# A minibinder on the strands and loops of a bacterial SH3 domain-containing protein

The surface covered by this binder was a stretch of β-strands and neighbouring loops on a bacterial SH3 domain-containing protein, where charged side chains mingled with aliphatic and aromatic ones. All structures and binding effects described here were predicted by computation, and none was measured in a laboratory.

Target sequence: MDTKKTLLVLLFCNIISTAHSKDAWVNVERLNIRTCSDTSCGNVGQLIYREKVTIFEESDGWVRISNYHDGSCRNGISKFVDNGNNKCTWINGFENDNFAEWVYAQYLSEKHPPEPIDQVLNR

Starting binder sequence: MSRYSDREYEVRERIRAEYGERVRGIRNVSGDYMDIIKFFDENGDVILVVVITDDDVIEYAPDDPRFEEALRLYEEVARNDNTPAAG

In the starting model, the binder's first helix lay against target Ile48, Arg50 and Glu51. Its first strand reached target Arg30, His69, Phe80 and Asp82, and its C-terminal tail ran along target Arg30 and Asn32. Each variant was made from, and compared with, the best design up to that point, called the reference.

## The first strand and the C-terminal tail

The first variant combined Arg24Gln and Ala85Glu, and its predicted hold on the target was far looser. In the reference, strand residue Arg24 hydrogen-bonded to target His69 and lay against both that ring and Phe80, while tail residue Ala85 rested on target Arg30. The variant could not be placed reliably on the target, so its contacts were unknown and neither mutation could be singled out. The starting design remained the reference.

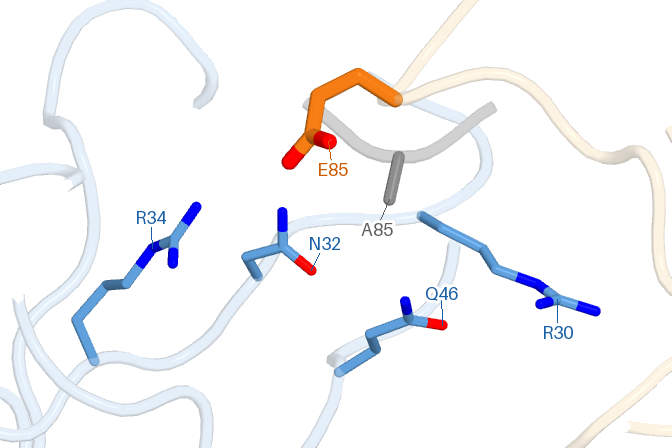
Ala85Glu, with the variant overlaid on the earlier design's pose, near target Arg30, Asn32, Arg34 and Gln46; in the close-ups the old side chain is gray, the new one orange and target residues blue. In every panel, a dashed line is a polar contact in that particular model; the text goes by what most predictions agree on, which may be fewer bonds.

With Arg24Tyr and Ser30Asp, the complex was predicted to form less readily. Tyr24 still lay against target His69 and Phe80 but lacked arginine's hydrogen bond. On the same strand, Asp30 replaced serine's hydrogen bond to target Arg30 with a salt bridge, but also brought negative charge close to target Glu29. Either mutation could have been responsible, and both were discarded.

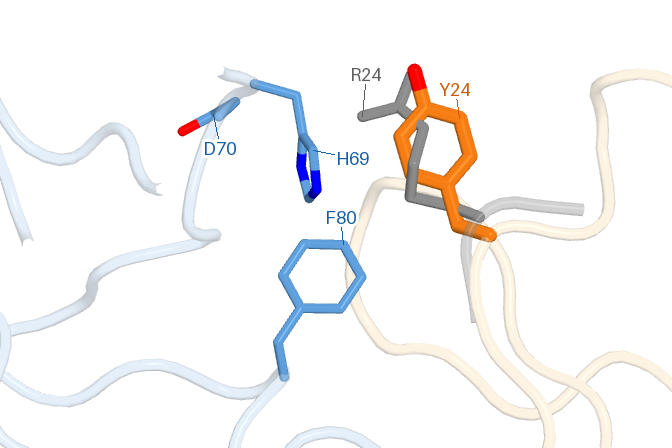
Arg24Tyr beside target His69, Asp70 and Phe80.

For the binder carrying Ala86Val, computed association was favored over the reference. Like alanine, valine in this tail position touched target Val28 and Tyr107 and paired its backbone with those of target Arg30 and Asn32, although a further hydrogen bond to Asn32 was lost. The larger, branched side chain plausibly filled this hydrophobic site better. Contacts also shifted elsewhere, with binder Glu8 gaining a salt bridge to target Arg30. This variant became the reference.

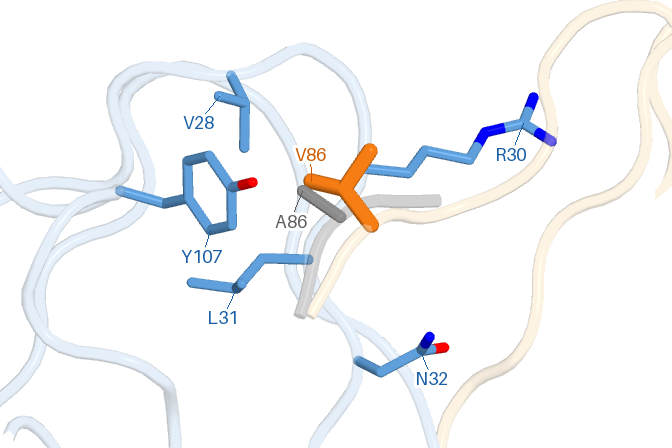
Ala86Val among target Val28, Arg30, Leu31, Asn32 and Tyr107.

Asp81Phe together with Val86Ala probably made a far worse binder, according to the prediction. Asp81, in the tail, had formed a salt bridge with target Arg30, whereas phenylalanine found no stable partner. Ala86 kept the backbone pairing and the contact with target Tyr107 but no longer reached Val28. The reversal undid the previous gain, and losing the salt bridge may have added to the cost. Neither mutation was kept.

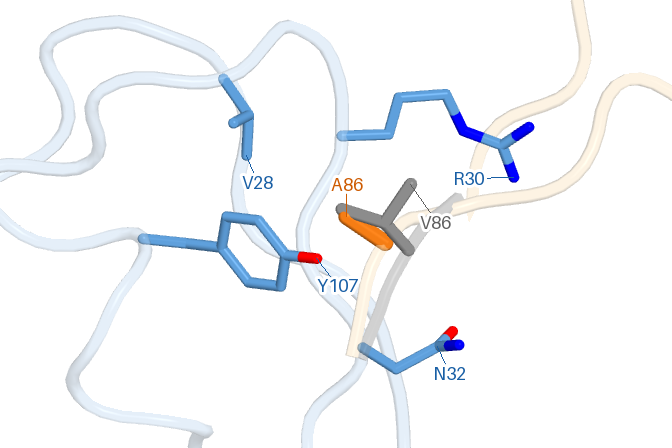
Val86Ala beside target Val28, Arg30, Asn32 and Tyr107.

There was reason to expect that Asn43Ser with Gly87Gln made binding neither stronger nor weaker. Loop residue Asn43 had only grazed target Ser72 and Lys79, and serine made a backbone hydrogen bond to Ser72. The terminal Gln87 kept glycine's backbone bond to target Arg34 and added packing against Tyr104 and Tyr107. Losses elsewhere, including the salt bridge from binder Arg24 to target Glu101, may have offset these additions. The reference was unchanged.

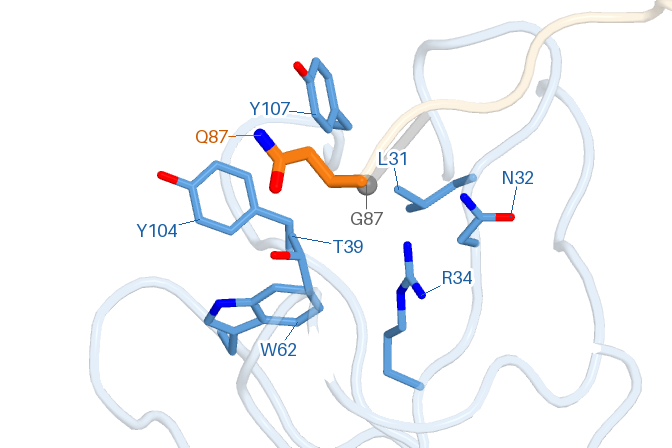
Gly87Gln near target Asn32, Arg34, Trp62, Tyr104 and Tyr107.

## Around target Ile48 and Phe80

In the model, variant Asn28Ser behaved as a binder equivalent to the reference. Asn28, on the first strand, had leaned on target Arg30 and made backbone hydrogen bonds to Arg30 and Gln46. Serine kept the bond to Gln46 and hydrogen-bonded to Arg30 through its side chain. Either small polar residue apparently served here, and asparagine was retained.

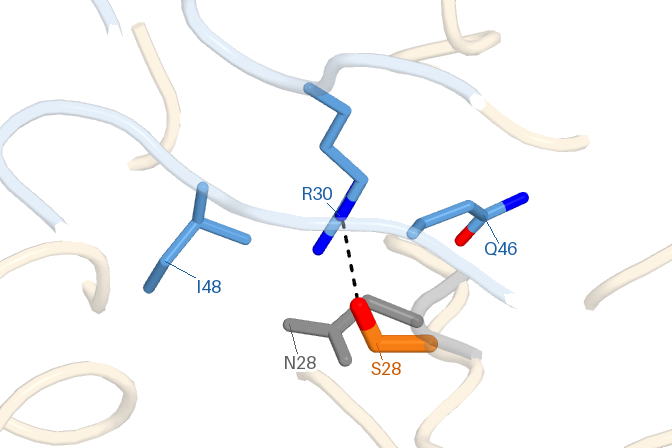
Asn28Ser near target Arg30, Gln46 and Ile48.

The change Arg12His, in the first helix, loosened the binder's predicted hold. Arginine had hydrogen-bonded to the backbone of target Gln46, lain against Ile48 and formed a salt bridge with Glu51. Histidine still touched Ile48 and hydrogen-bonded to Glu51, but lost the salt bridge and the link to Gln46. Being shorter and mostly uncharged, it probably could not span the same site. Arg12 stayed.

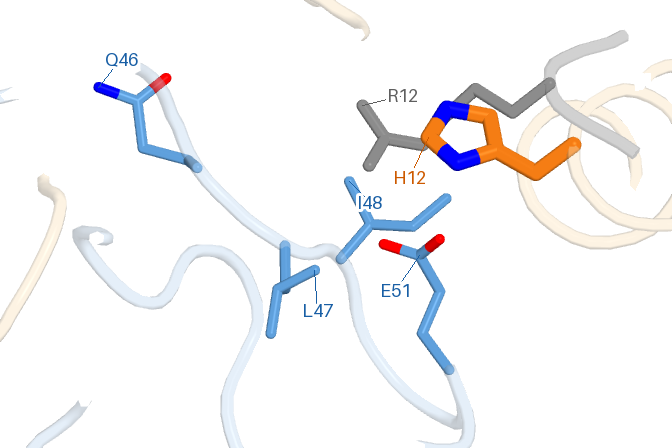
Arg12His beside target Gln46, Leu47, Ile48 and Glu51.

Upon the loop mutation Glu42Arg, the modelled complex formed more readily. Glutamate had made a backbone hydrogen bond to target Ser72, while arginine merely brushed target Asp70 and Phe80. Binder Arg27 gained hydrogen bonds to the backbone of target Lys79 and Phe80, though other contacts were lost. Reversing the charge near Asp70 may have helped, but the contacts offered no clear explanation. This variant became the reference.

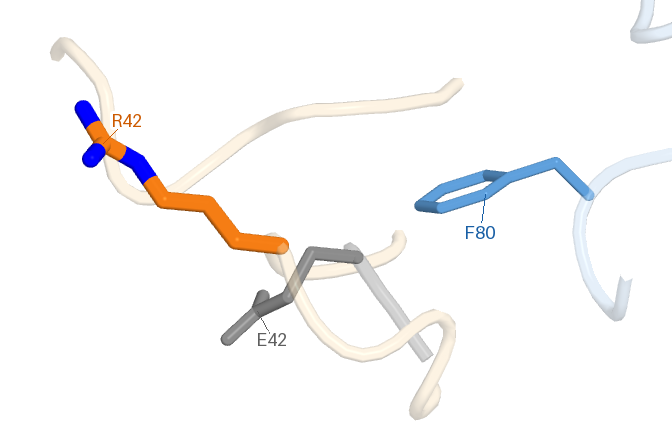
Glu42Arg near target Phe80.

With Glu8Lys in the first helix, predicted association was disfavored relative to the reference. Both side chains rested on target Ile48, but lysine placed a positive charge near target Arg30, with which glutamate had paired in some models. Repulsion was a likely cause, and Glu8 was retained.

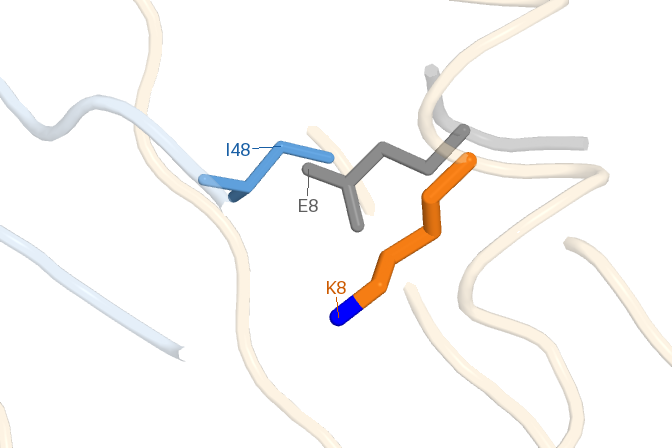
Glu8Lys against target Ile48.

The pair Glu8Asp and Arg27Glu was computed to give what was probably a far worse binder. The shorter Asp8 scarcely reached target Ile48. On the first strand, Glu27 touched target Gly45 and Asp82 but lost arginine's hydrogen bonds to the backbone of Lys79 and Phe80, and the salt bridge with Asp82 gave way to a meeting of like charges. Lost packing and repulsion could both have contributed, and the pair was discarded.

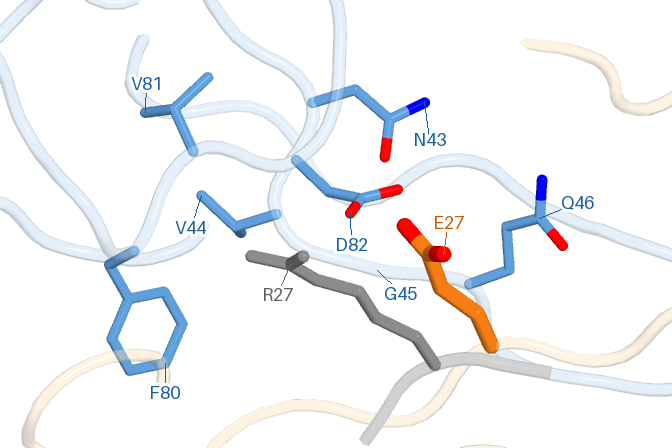
Arg27Glu near target Val44, Gly45, Phe80 and Asp82.

The calculations gave reason to expect that Ser5Val with Arg27His made binding stronger. In the first helix, Ser5 had grazed target Ile48, and valine also lightly touched Tyr49, Pro116 and Gln119. His27 gave up the salt bridge with target Asp82 but still lay against that residue, and it hydrogen-bonded to the backbone of target Val44 and Phe80, where arginine had used Lys79 and Phe80. Binder Phe40 now packed against target Phe80. The credit could not be divided, although the salt bridge was evidently dispensable in this combination. Both mutations entered the reference.

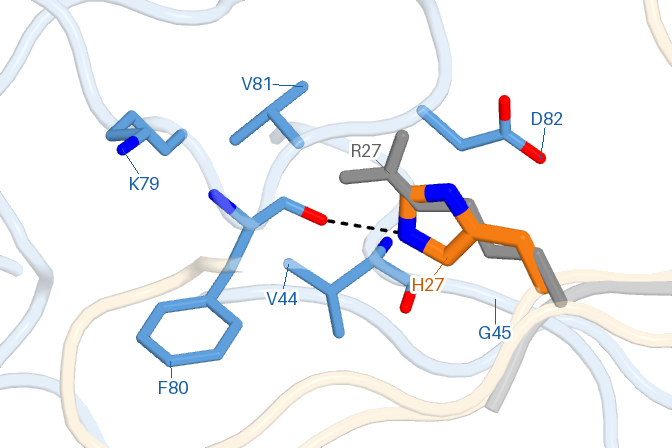
Arg27His near target Val44, Lys79, Phe80 and Asp82.

## The first helix, first strand and adjoining loops

Variant Tyr9Leu with Asn28Thr behaved in the model as a severely compromised binder. Tyr9, in the first helix, had lain across target Arg50 and Glu51, whereas leucine contacted Ile48 instead. Asn28 made only glancing contacts in this reference, and threonine touched target Arg30 and made a backbone hydrogen bond to Gln46. Binder His27 and Phe40 both lost their contacts with target Phe80. Removal of the broad aromatic side chain was a plausible cause, but it was not tested alone. Neither mutation was kept.

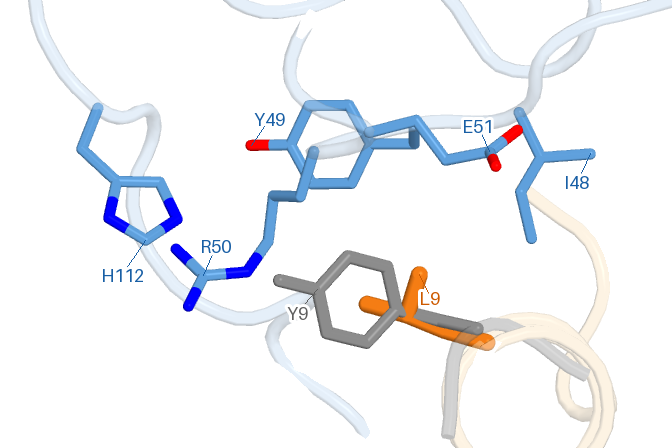
Tyr9Leu near target Ile48, Tyr49, Arg50 and Glu51.

The change Asp6Ser, also in the first helix, left the predicted hold neither tighter nor looser. Aspartate had formed a salt bridge with target Arg123 while sitting close to the like-charged Glu115. Serine kept only their shared contact with target Gln119. An attraction and a repulsion had perhaps been removed together, and the reference stayed as it was.

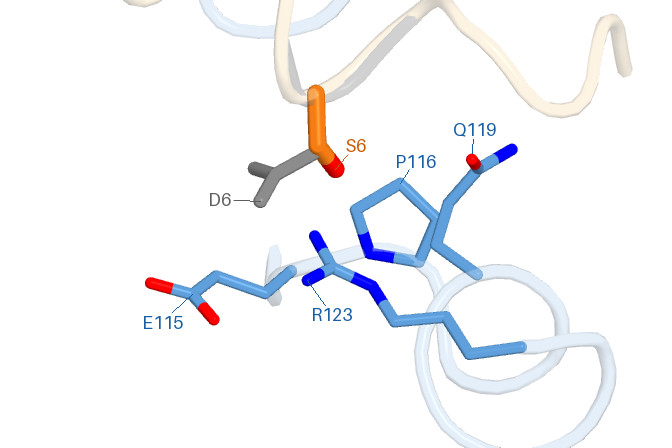
Asp6Ser near target Glu115, Pro116, Gln119 and Arg123.

When Arg24Tyr was made alone, the complex was predicted to form less readily. Arginine had packed against target His69 and Phe80, hydrogen-bonded to His69 and formed a salt bridge with Glu101. Tyrosine kept only the contact with Phe80. An aromatic ring thus seemed unable to replace arginine's polar interactions, which may also partly explain the earlier result with Ser30Asp. Arg24 was retained.

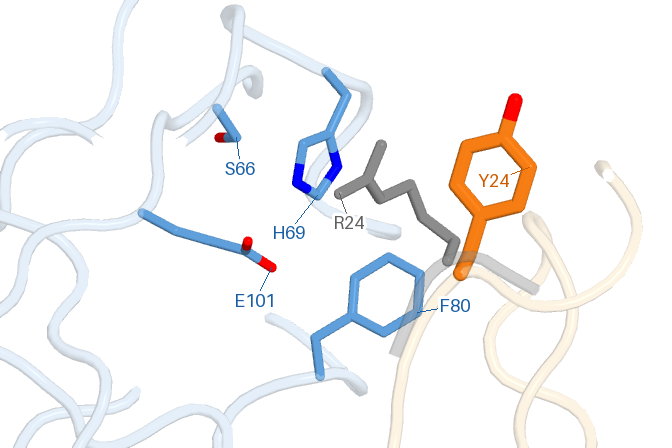
Arg24Tyr among target Ser66, His69, Phe80 and Glu101.

For the binder carrying Val5Ile and Asp6Asn, modelled association was on par with the reference. Ile5 packed against target Ile48, which valine had only brushed. Asn6 gave up aspartate's charge interactions with target Glu115 and Arg123, and hydrogen-bonded to Gln119. As with Ser6, the charge appeared unnecessary, but the closer contacts brought no net gain and the pair was not adopted.

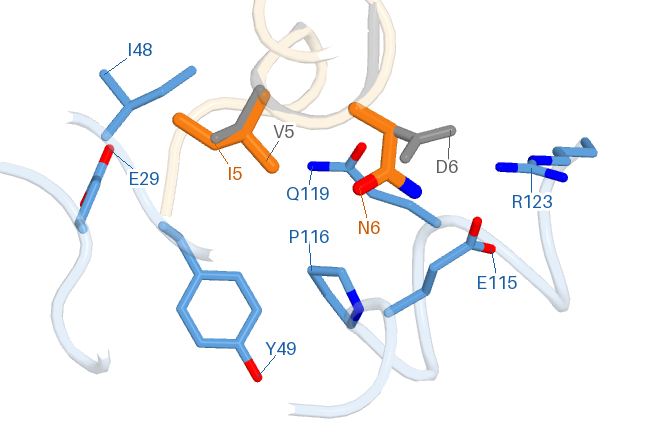
Val5Ile and Asp6Asn near target Ile48, Glu115, Gln119 and Arg123.

Asn28Pro with Val29Arg probably yielded a far worse binder, judging by the computation. Both original residues had touched the target only lightly. Pro28 packed against target Arg30 and Gln46, and Arg29 formed a salt bridge with target Asp82. However, binder Phe40 left target Phe80, and binder Arg12 came close to the like-charged target Arg30. Proline lacks a backbone NH and valine suits β-structure, so either mutation may have disturbed the first strand. Both were discarded.

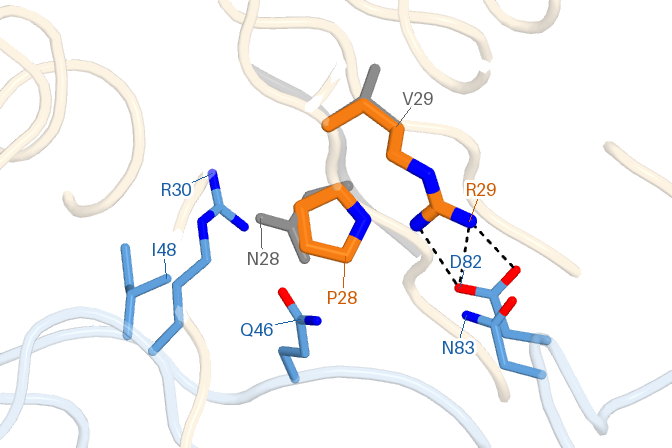
Asn28Pro and Val29Arg near target Arg30, Gln46, Ile48 and Asp82.

There was reason to expect that Asp45Glu made binding neither stronger nor weaker. Both acids formed a salt bridge from this binder loop to target Lys79, whose flexible side chain presumably accommodated either length. Asp45 was retained.

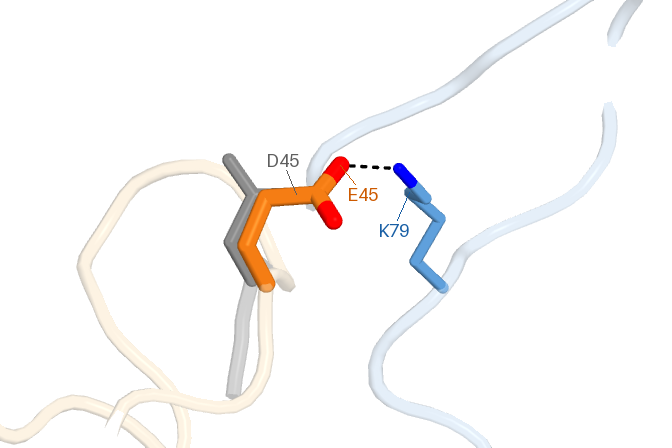
Asp45Glu beside target Lys79.

## The interface as a whole

The best design carried Ser5Val, Arg27His, Glu42Arg and Ala86Val. It was predicted to bind far better than the starting design, and its interface was modelled with confidence.

Final binder sequence: MSRYVDREYEVRERIRAEYGERVRGIHNVSGDYMDIIKFFDRNGDVILVVVITDDDVIEYAPDDPRFEEALRLYEEVARNDNTPAVG

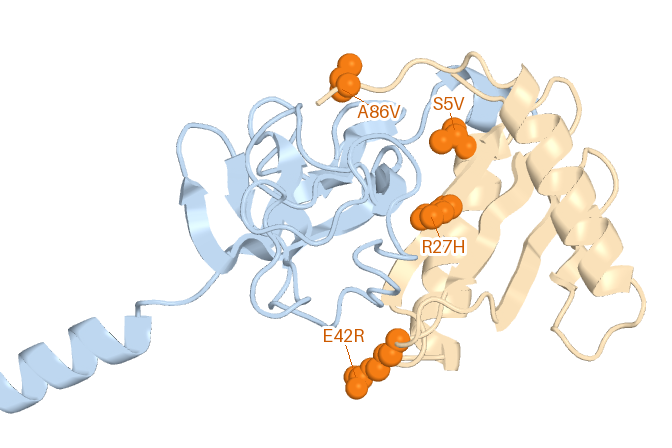
The whole final complex, with the target in pale blue, the binder in pale orange and side chains that differ from the start as orange spheres.

The predictions favored arginine at binder position 12, reaching target Gln46 and Glu51, and at position 24, engaging target His69, Phe80 and Glu101. They favored valine over alanine at position 86, against target Val28 and Tyr107, with the tail's backbone paired to target Arg30 and Asn32. Glutamate was preferred to lysine at position 8, near target Ile48 and Arg30, and arginine to glutamate at position 42, for less clear reasons.

Evidence from paired mutations was less direct. It supported a hydrogen-bond donor at binder position 27 facing the target backbone, best as histidine accompanied by Val5, along with Tyr9 over target Arg50 and Glu51 and Asp81 beside target Arg30. Binder positions 6, 28 and 45 tolerated the conservative polar replacements tested there singly.

The predictions argued against giving up the polar contacts of Arg12 or Arg24, placing like charges beside target Arg30 or Asp82 and, more tentatively, putting proline in the first strand. A new salt bridge or extra packing was no guarantee of better predicted binding when the established contacts suffered.